# Side-chain replacements in a nanobody against an IS66 family transposase

The target was an IS66 family transposase from Acidiferrobacter sp.

Target sequence: CPPPSRCAMACRATPPAFDTVTSSCLAHARRKYVELTETFPEEVRFVLETLREVYITDARAHQEGLTPELRLLRHQAESAPRMAILEQWMRTQFEERRIEPNSTLGAAIRYMQKRWPELTLFLRVPGAPLDNNAKGF

Starting nanobody, numbered sequentially rather than by an antibody scheme: QVQLQESGGGLVQPGGSLRLSCAASGTISRFSVLGWYRQAPGKERELVASILDVRNTVYAESVEGRFTISRDNVKNTLYLQMNSLKPEDTAMYYCRDFNSGSWGQGTQVTVSS

Structure prediction before any mutation:
Amino acid sequence: CPPPSRCAMACRATPPAFDTVTSSCLAHARRKYVELTETFPEEVRFVLETLREVYITDARAHQEGLTPELRLLRHQAESAPRMAILEQWMRTQFEERRIEPNSTLGAAIRYMQKRWPELTLFLRVPGAPLDNNAKGF
Amino acid sequence: QVQLQESGGGLVQPGGSLRLSCAASGTISRFSVLGWYRQAPGKERELVASILDVRNTVYAESVEGRFTISRDNVKNTLYLQMNSLKPEDTAMYYCRDFNSGSWGQGTQVTVSS
């Protein structure tokens, strides 16, 4: 894939739009936060560590050979509580005026909020991948 | 590996209060989510509350308004203040450090008339 500025565009070499858009958004969201590490280190650390643990859970579920249905249950037990706190944390940043909405961190948070149903599909649909992937469904 | 130890459970009448504590054997990251789960006989373990910090907490619907989760990062201790207790709250309560994946041994809470 060419390296464009948008998650879905980056990985649309051939596959159907639905899976590509949904899966690739989490990787793109993660990358936005990596770029902010020096400016917002505590916020970025929290977000990236949250997402890292979700990826670790997914990798272990695959390594253990769990079926798509069992991987869903594993994520619901381990990842869903993390994502619920992250969702609330994002709202708190704006509601309590901890960040400016038009800052680079504000933009990254708004990106995740707008795509939250797609980014959290893996908590509702058996076999839904965390990242794009044309190959991972 | 962090070891967790719950305490503060016991027998209490409906409407009463208890405060559960969970002490960690080492440093818990201030960026880790901590949580309380409970398991009633014959039921699966369920999340009761989770916390990142005082402004970022999530509660199960059945306990909202009655329970308060808090943490002390200096003492590496997680708390659950349980007020207006009901018989339905009877369960084994477990704490968890989401960063390490560690669970405590559990503390029994029994609410009986």

All structures and binding outcomes described here were computed, and none was measured.

## 1. R55->H

The binder's R55, in CDR2, packed against target E96 and R98, forming a salt bridge with the first but sharing the second's positive charge. In the R55->H variant, predicted recognition of the target was intact, and the starting design remained the current lead. H55 packed against E96 and hydrogen-bonded to both residues, while binder N99 gained a hydrogen bond to target E49. Losing an attraction and a repulsion together may have evened out.

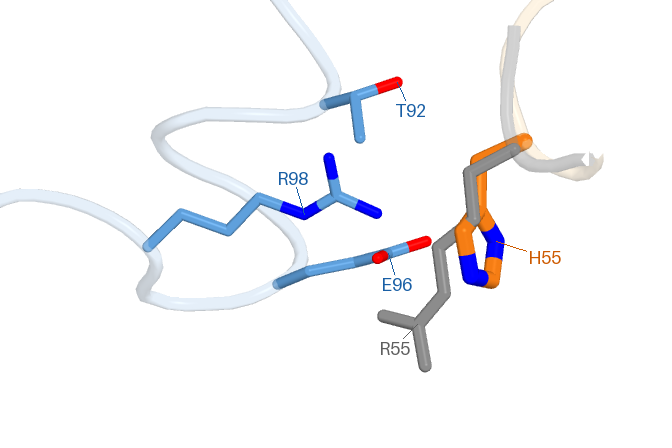
R55->H beside target T92, E96 and R98, with the old side chain gray, the new one orange and target residues blue. Throughout, dashed lines are the polar contacts of just the one model drawn; some don't hold up in repeat predictions, and the text doesn't count them.

## 2. N56->A

N56, in CDR2, lay against target W89 and hydrogen-bonded to its backbone and to target T92. The predicted consequence of N56->A for complex formation was a loss, so asparagine stayed. The variant could not be placed reliably on the target. Alanine's side chain cannot form hydrogen bonds, which may have mattered in this version of the binder.

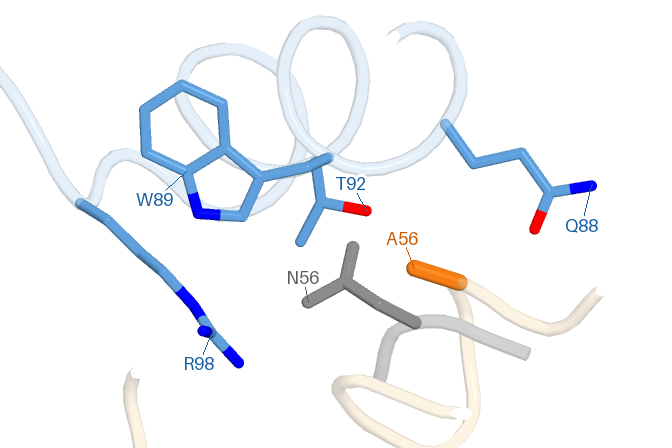
N56->A with target Q88, W89, T92 and R98.

## 3. F31->Y

The CDR1 residue F31 rested on target E42, R45 and F46. Placing F31->Y in the binder was predicted to weaken binding, and it was dropped. No dependable model of the complex emerged. Tyrosine adds only a hydroxyl, so extra length or polarity at the ring's tip was perhaps unwelcome.

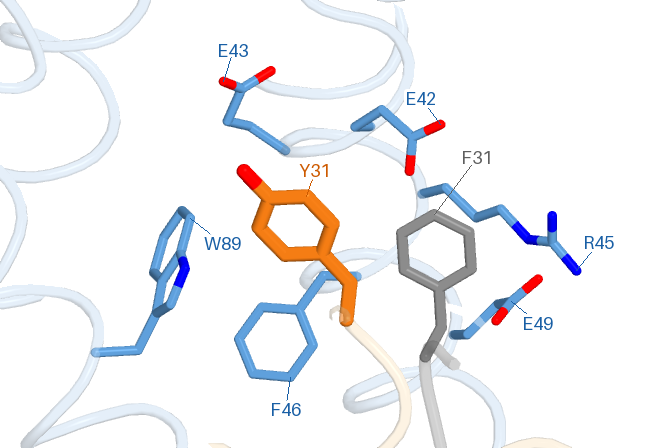
F31->Y among target residues including E42, R45, F46 and W89.

## 4. L52->F

L52, in CDR2, touched the hydrophobic target residues F46 and I85. Variant L52->F gave a predicted affinity loss and was set aside. Its position on the target was uncertain, but a larger, rigid ring may have fitted poorly where leucine met these two helical residues.

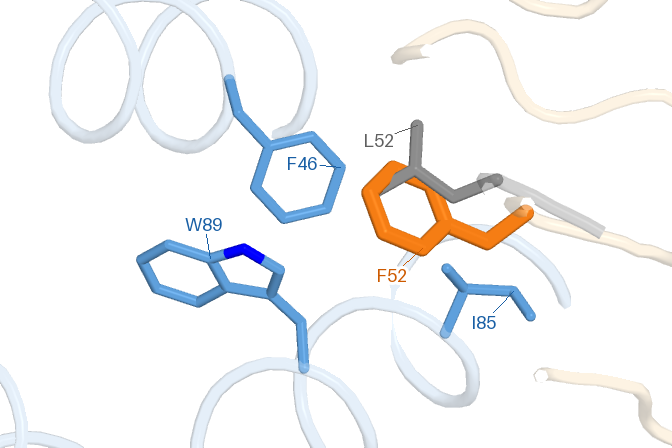
L52->F with target F46, I85 and W89.

## 5. F31->H

This replacement put an imidazole where the binder's phenyl ring met target E42, R45 and F46. In the F31->H variant, predicted recognition was poorer, and phenylalanine stayed. No contacts could be assigned with confidence. Histidine is aromatic but considerably more polar, which probably made it a worse partner for target F46.

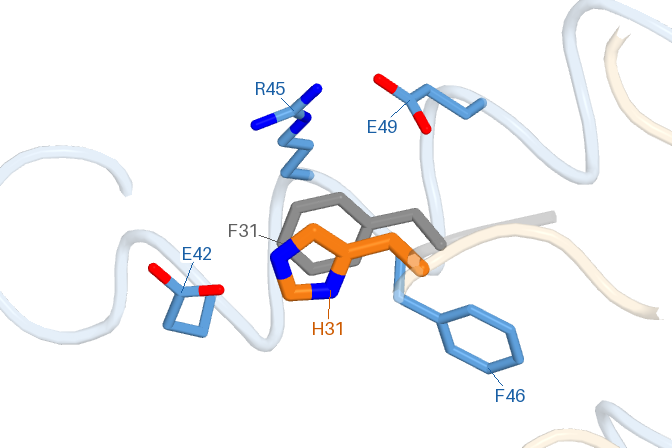
F31->H with target E42, R45, F46 and E49.

## 6. F98->R

The binder's F98, in CDR3, packed against target P81 and R82, and its backbone hydrogen-bonded to R82. For complex formation, F98->R meant a predicted loss, leaving the current lead unchanged. The bound arrangement was unresolved, though a positive charge introduced beside target R82 would plausibly be repelled.

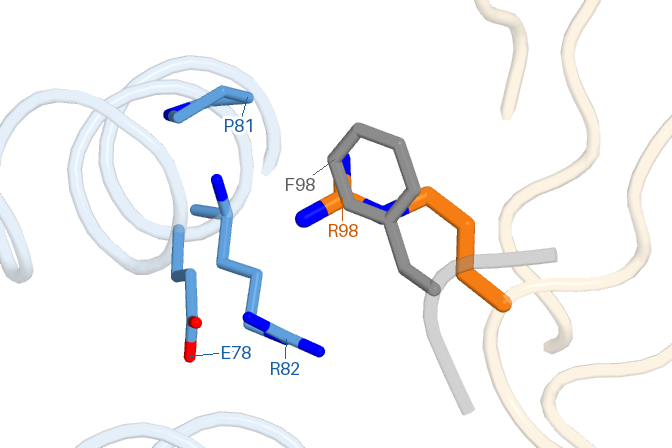
F98->R with target E78, P81 and R82.

## 7. N56->Q

Here the binder's amide, which hydrogen-bonded to target T92 and the W89 backbone, was moved outward by one methylene. N56->Q was predicted to weaken binding and was not kept. Without a trustworthy structure the cause remained open, but the longer side chain may have been hard to accommodate so close to the target helix.

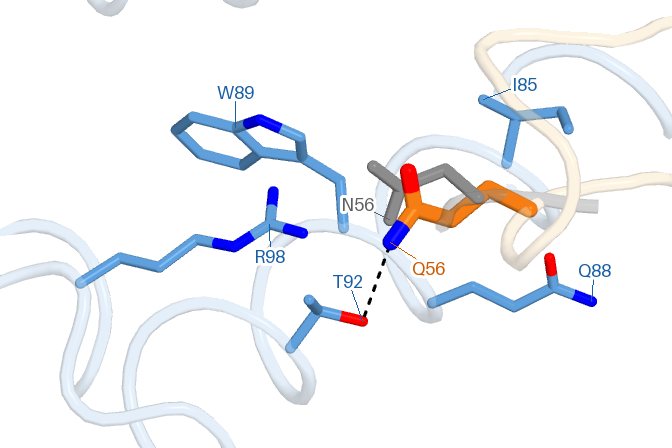
N56->Q with target I85, Q88, W89, T92 and R98.

## 8. R30->A

R30, in CDR1, formed a salt bridge with target E42. Variant R30->A showed a loss of predicted affinity, so arginine was retained. The prediction did not settle on a reliable complex. Removal of the charge pair was the simplest explanation, since alanine has neither the charge nor the reach to replace it.

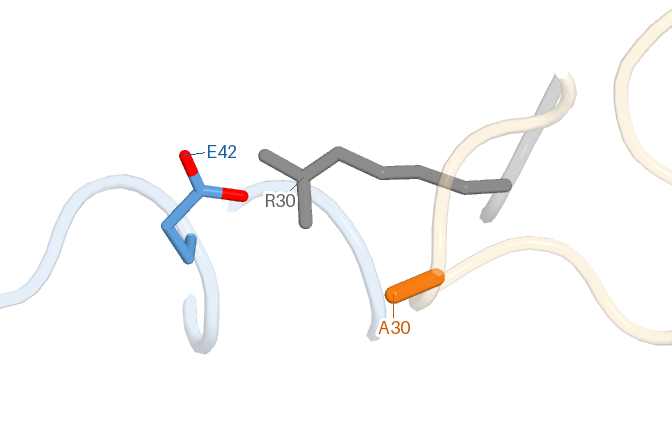
R30->A with target E42.

## 9. F31->I

The binder's ring against target E42, R45 and F46 was exchanged for a branched aliphatic chain. In the F31->I variant, computed recognition was poorer, and the current lead stood. No convincing bound structure was obtained. Isoleucine is hydrophobic too, so its shape, branching right next to the backbone, was the likelier problem.

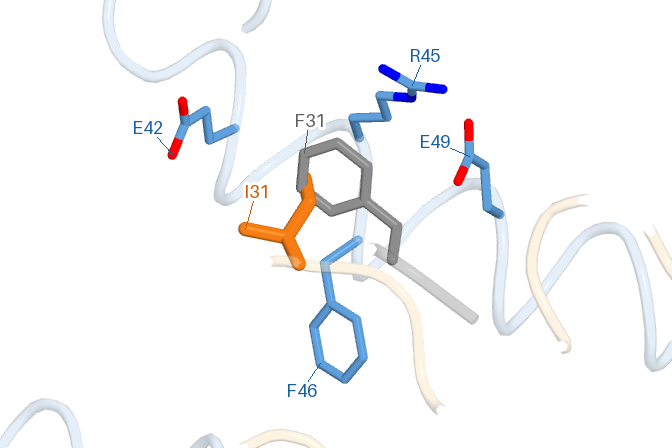
F31->I with target E42, R45, F46 and E49.

## 10. V54->E

V54 lay in CDR2 but had no persistent contact with the target. V54->E made essentially no difference to predicted complex formation and was not carried forward. The glutamate also found no steady partner, although binder N56 gained packing against target Q88. The position probably tolerated a charge because it lay outside the contact surface.

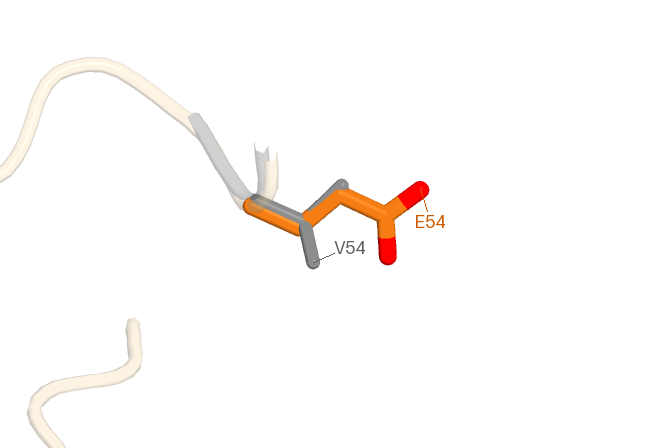
V54->E, with no target residue near enough to be drawn.

## 11. F98->M

The binder's F98 lay on target P81 and R82, with a backbone hydrogen bond to the latter. F98->M was predicted to strengthen binding, and this variant became the current lead. M98 kept the same contacts, and elsewhere binder R55 no longer sat close to the like charge of target R98. The local contacts did not explain the gain, though a slim, flexible, nonpolar chain may have settled more easily than a ring.

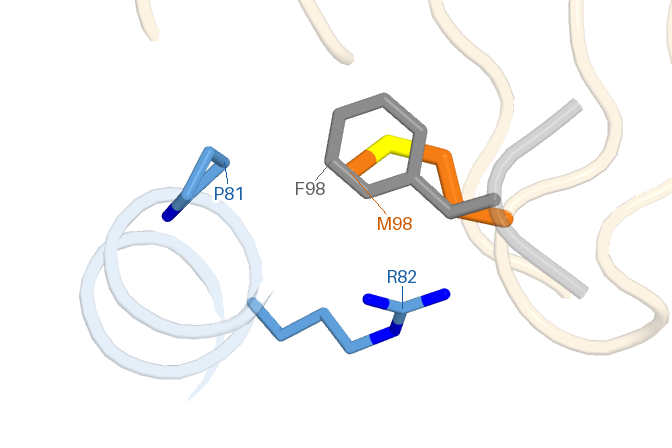
F98->M with target P81 and R82.

## 12. M98->Y

The newly adopted M98, packed against target P81 and R82, was exchanged for an aromatic residue. Variant M98->Y gave a large predicted affinity loss, and methionine stayed. The binder had no reliable placement. Tyrosine restored the rigid ring and added a hydroxyl, probably too much bulk or polarity for this spot.

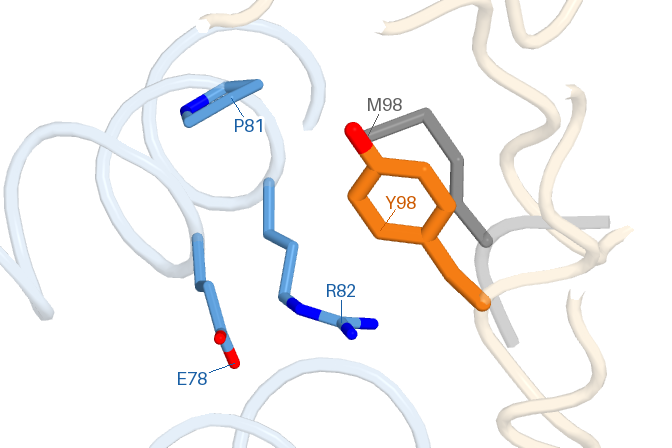
M98->Y with target E78, P81 and R82.

## 13. F31->L

In the current lead, F31 contacted target E42 and F46. In the F31->L variant, predicted recognition was preserved but no better, so phenylalanine was kept. L31 only grazed those two residues. Since tyrosine, histidine and isoleucine had all fared worse, the site seemed to prefer a nonpolar chain unbranched at its first carbon, although those variants lacked M98.

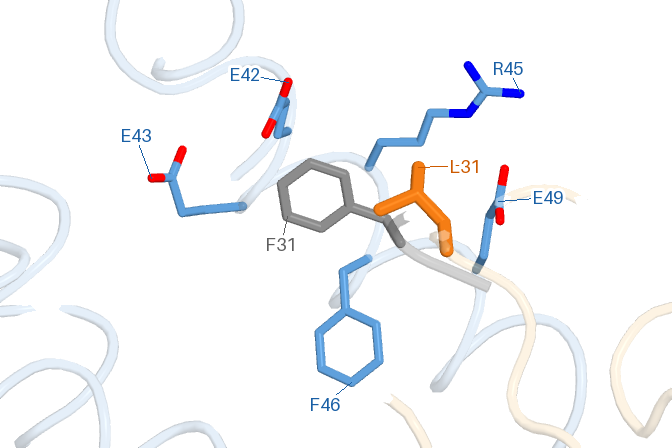
F31->L with target E42, E43, R45, F46 and E49.

## 14. V33->I

V33, in CDR1, touched only target I85. The computed consequence of V33->I for complex formation was a gain, and it joined M98 in the current lead. I33 still met I85 and also reached target F46 and R82. The extra carbon probably filled space between the target helices while preserving valine's branching.

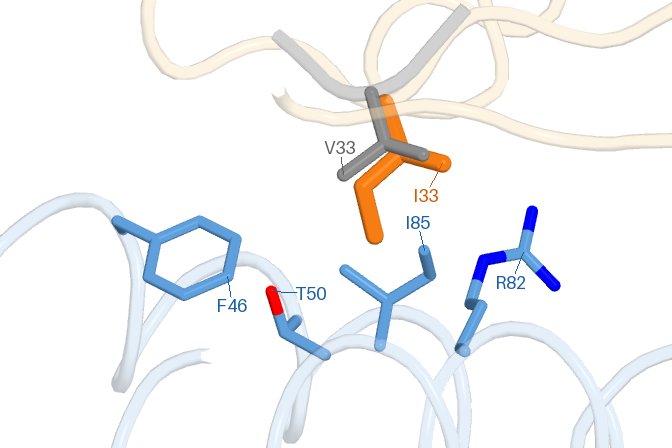
V33->I with target F46, T50, R82 and I85.

## 15. N56->A

With I33 and M98 in place, binder N56 packed against target Q88 and W89 and hydrogen-bonded to T92 and the W89 backbone. N56->A was now predicted to strengthen binding, and it entered the current lead. A56 gave up those contacts and rested on target I85.

The same replacement had been unfavorable in the starting design. Perhaps better packing elsewhere made the hydrogen bonds dispensable, letting a methyl group join the hydrophobic patch without the cost of burying an amide. No variant showed whether I33, M98 or both caused the reversal.

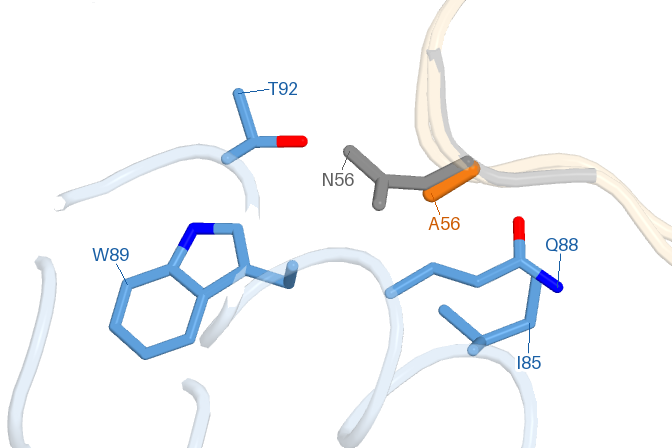
N56->A with target I85, Q88, W89 and T92.

## 16. T57->Y

T57, in CDR2, hydrogen-bonded through its backbone to target Q88. Variant T57->Y was about level with the current lead in predicted affinity and was not adopted. Y57 kept the bond, while binder F31 gained contact with target W89 and binder A56 lost contact with target I85. An interaction made by the backbone presumably depended little on the side chain.

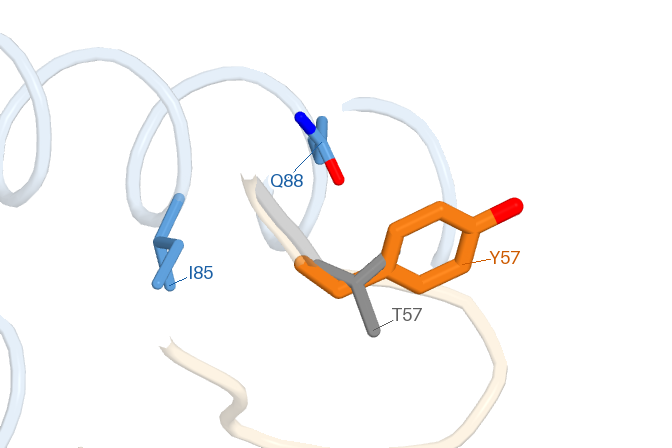
T57->Y with target I85 and Q88.

## 17. R55->H

The binder's R55 now lay against target T92 and E96, with a salt bridge to E96. In the R55->H variant, predicted recognition was again intact, and arginine stayed. H55 retained the packing without the salt bridge, while binder D53 formed one with target R98, possibly compensating.

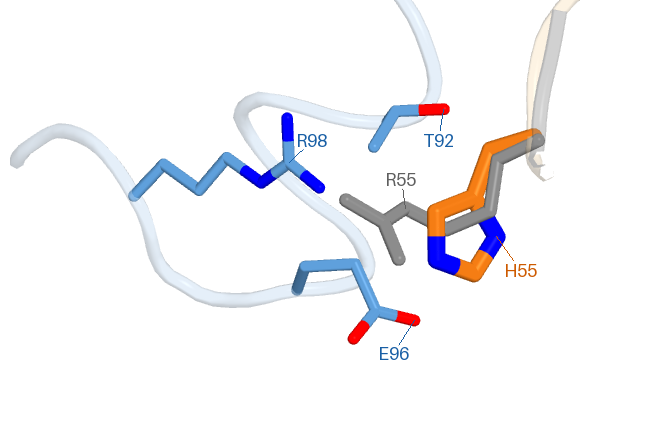
R55->H with target T92, E96 and R98.

## The final design and what the target wants

The best design carried V33->I/N56->A/F98->M. It was predicted to bind far better than the starting nanobody, and its interface was modelled with confidence.

Final sequence: QVQLQESGGGLVQPGGSLRLSCAASGTISRFSILGWYRQAPGKERELVASILDVRATVYAESVEGRFTISRDNVKNTLYLQMNSLKPEDTAMYYCRDMNSGSWGQGTQVTVSS

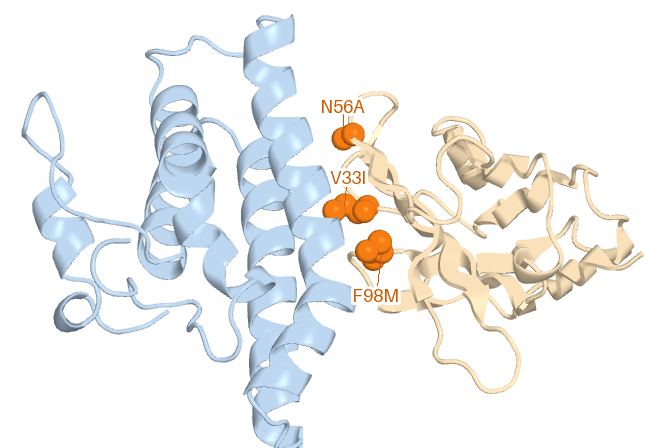
The final complex, with the target pale blue, the binder pale orange and the side chains of V33->I/N56->A/F98->M as orange spheres.

The predictions favored closely fitted nonpolar side chains around target F46 and I85. Binder I33 and L52 touched both, F31 met F46, and A56 and V58 met I85. Position 31 suited phenylalanine or leucine, and isoleucine outperformed valine at 33. Alanine was preferred at 56 only in the design already carrying I33 and M98, so a rejected replacement can deserve another look after other positions change. Beside target P81 and R82, methionine was the best residue tried at binder position 98, with framework L47 covering P81.

Around this core, the predictions favored keeping binder R30 opposite target E42, while positions 54, 55 and 57 tolerated the replacements tried. The final model also paired binder R96 with target E78, despite the nearby like charge of target R82, and binder N99 with target E49. Those two binder positions, like 47 and 58, were never varied.

The predictions disfavored tyrosine, histidine or isoleucine at binder position 31, phenylalanine at 52, glutamine at 56, and arginine or tyrosine at 98. Overall, they rewarded modest adjustments of nonpolar shape over added rings or polar groups in the core.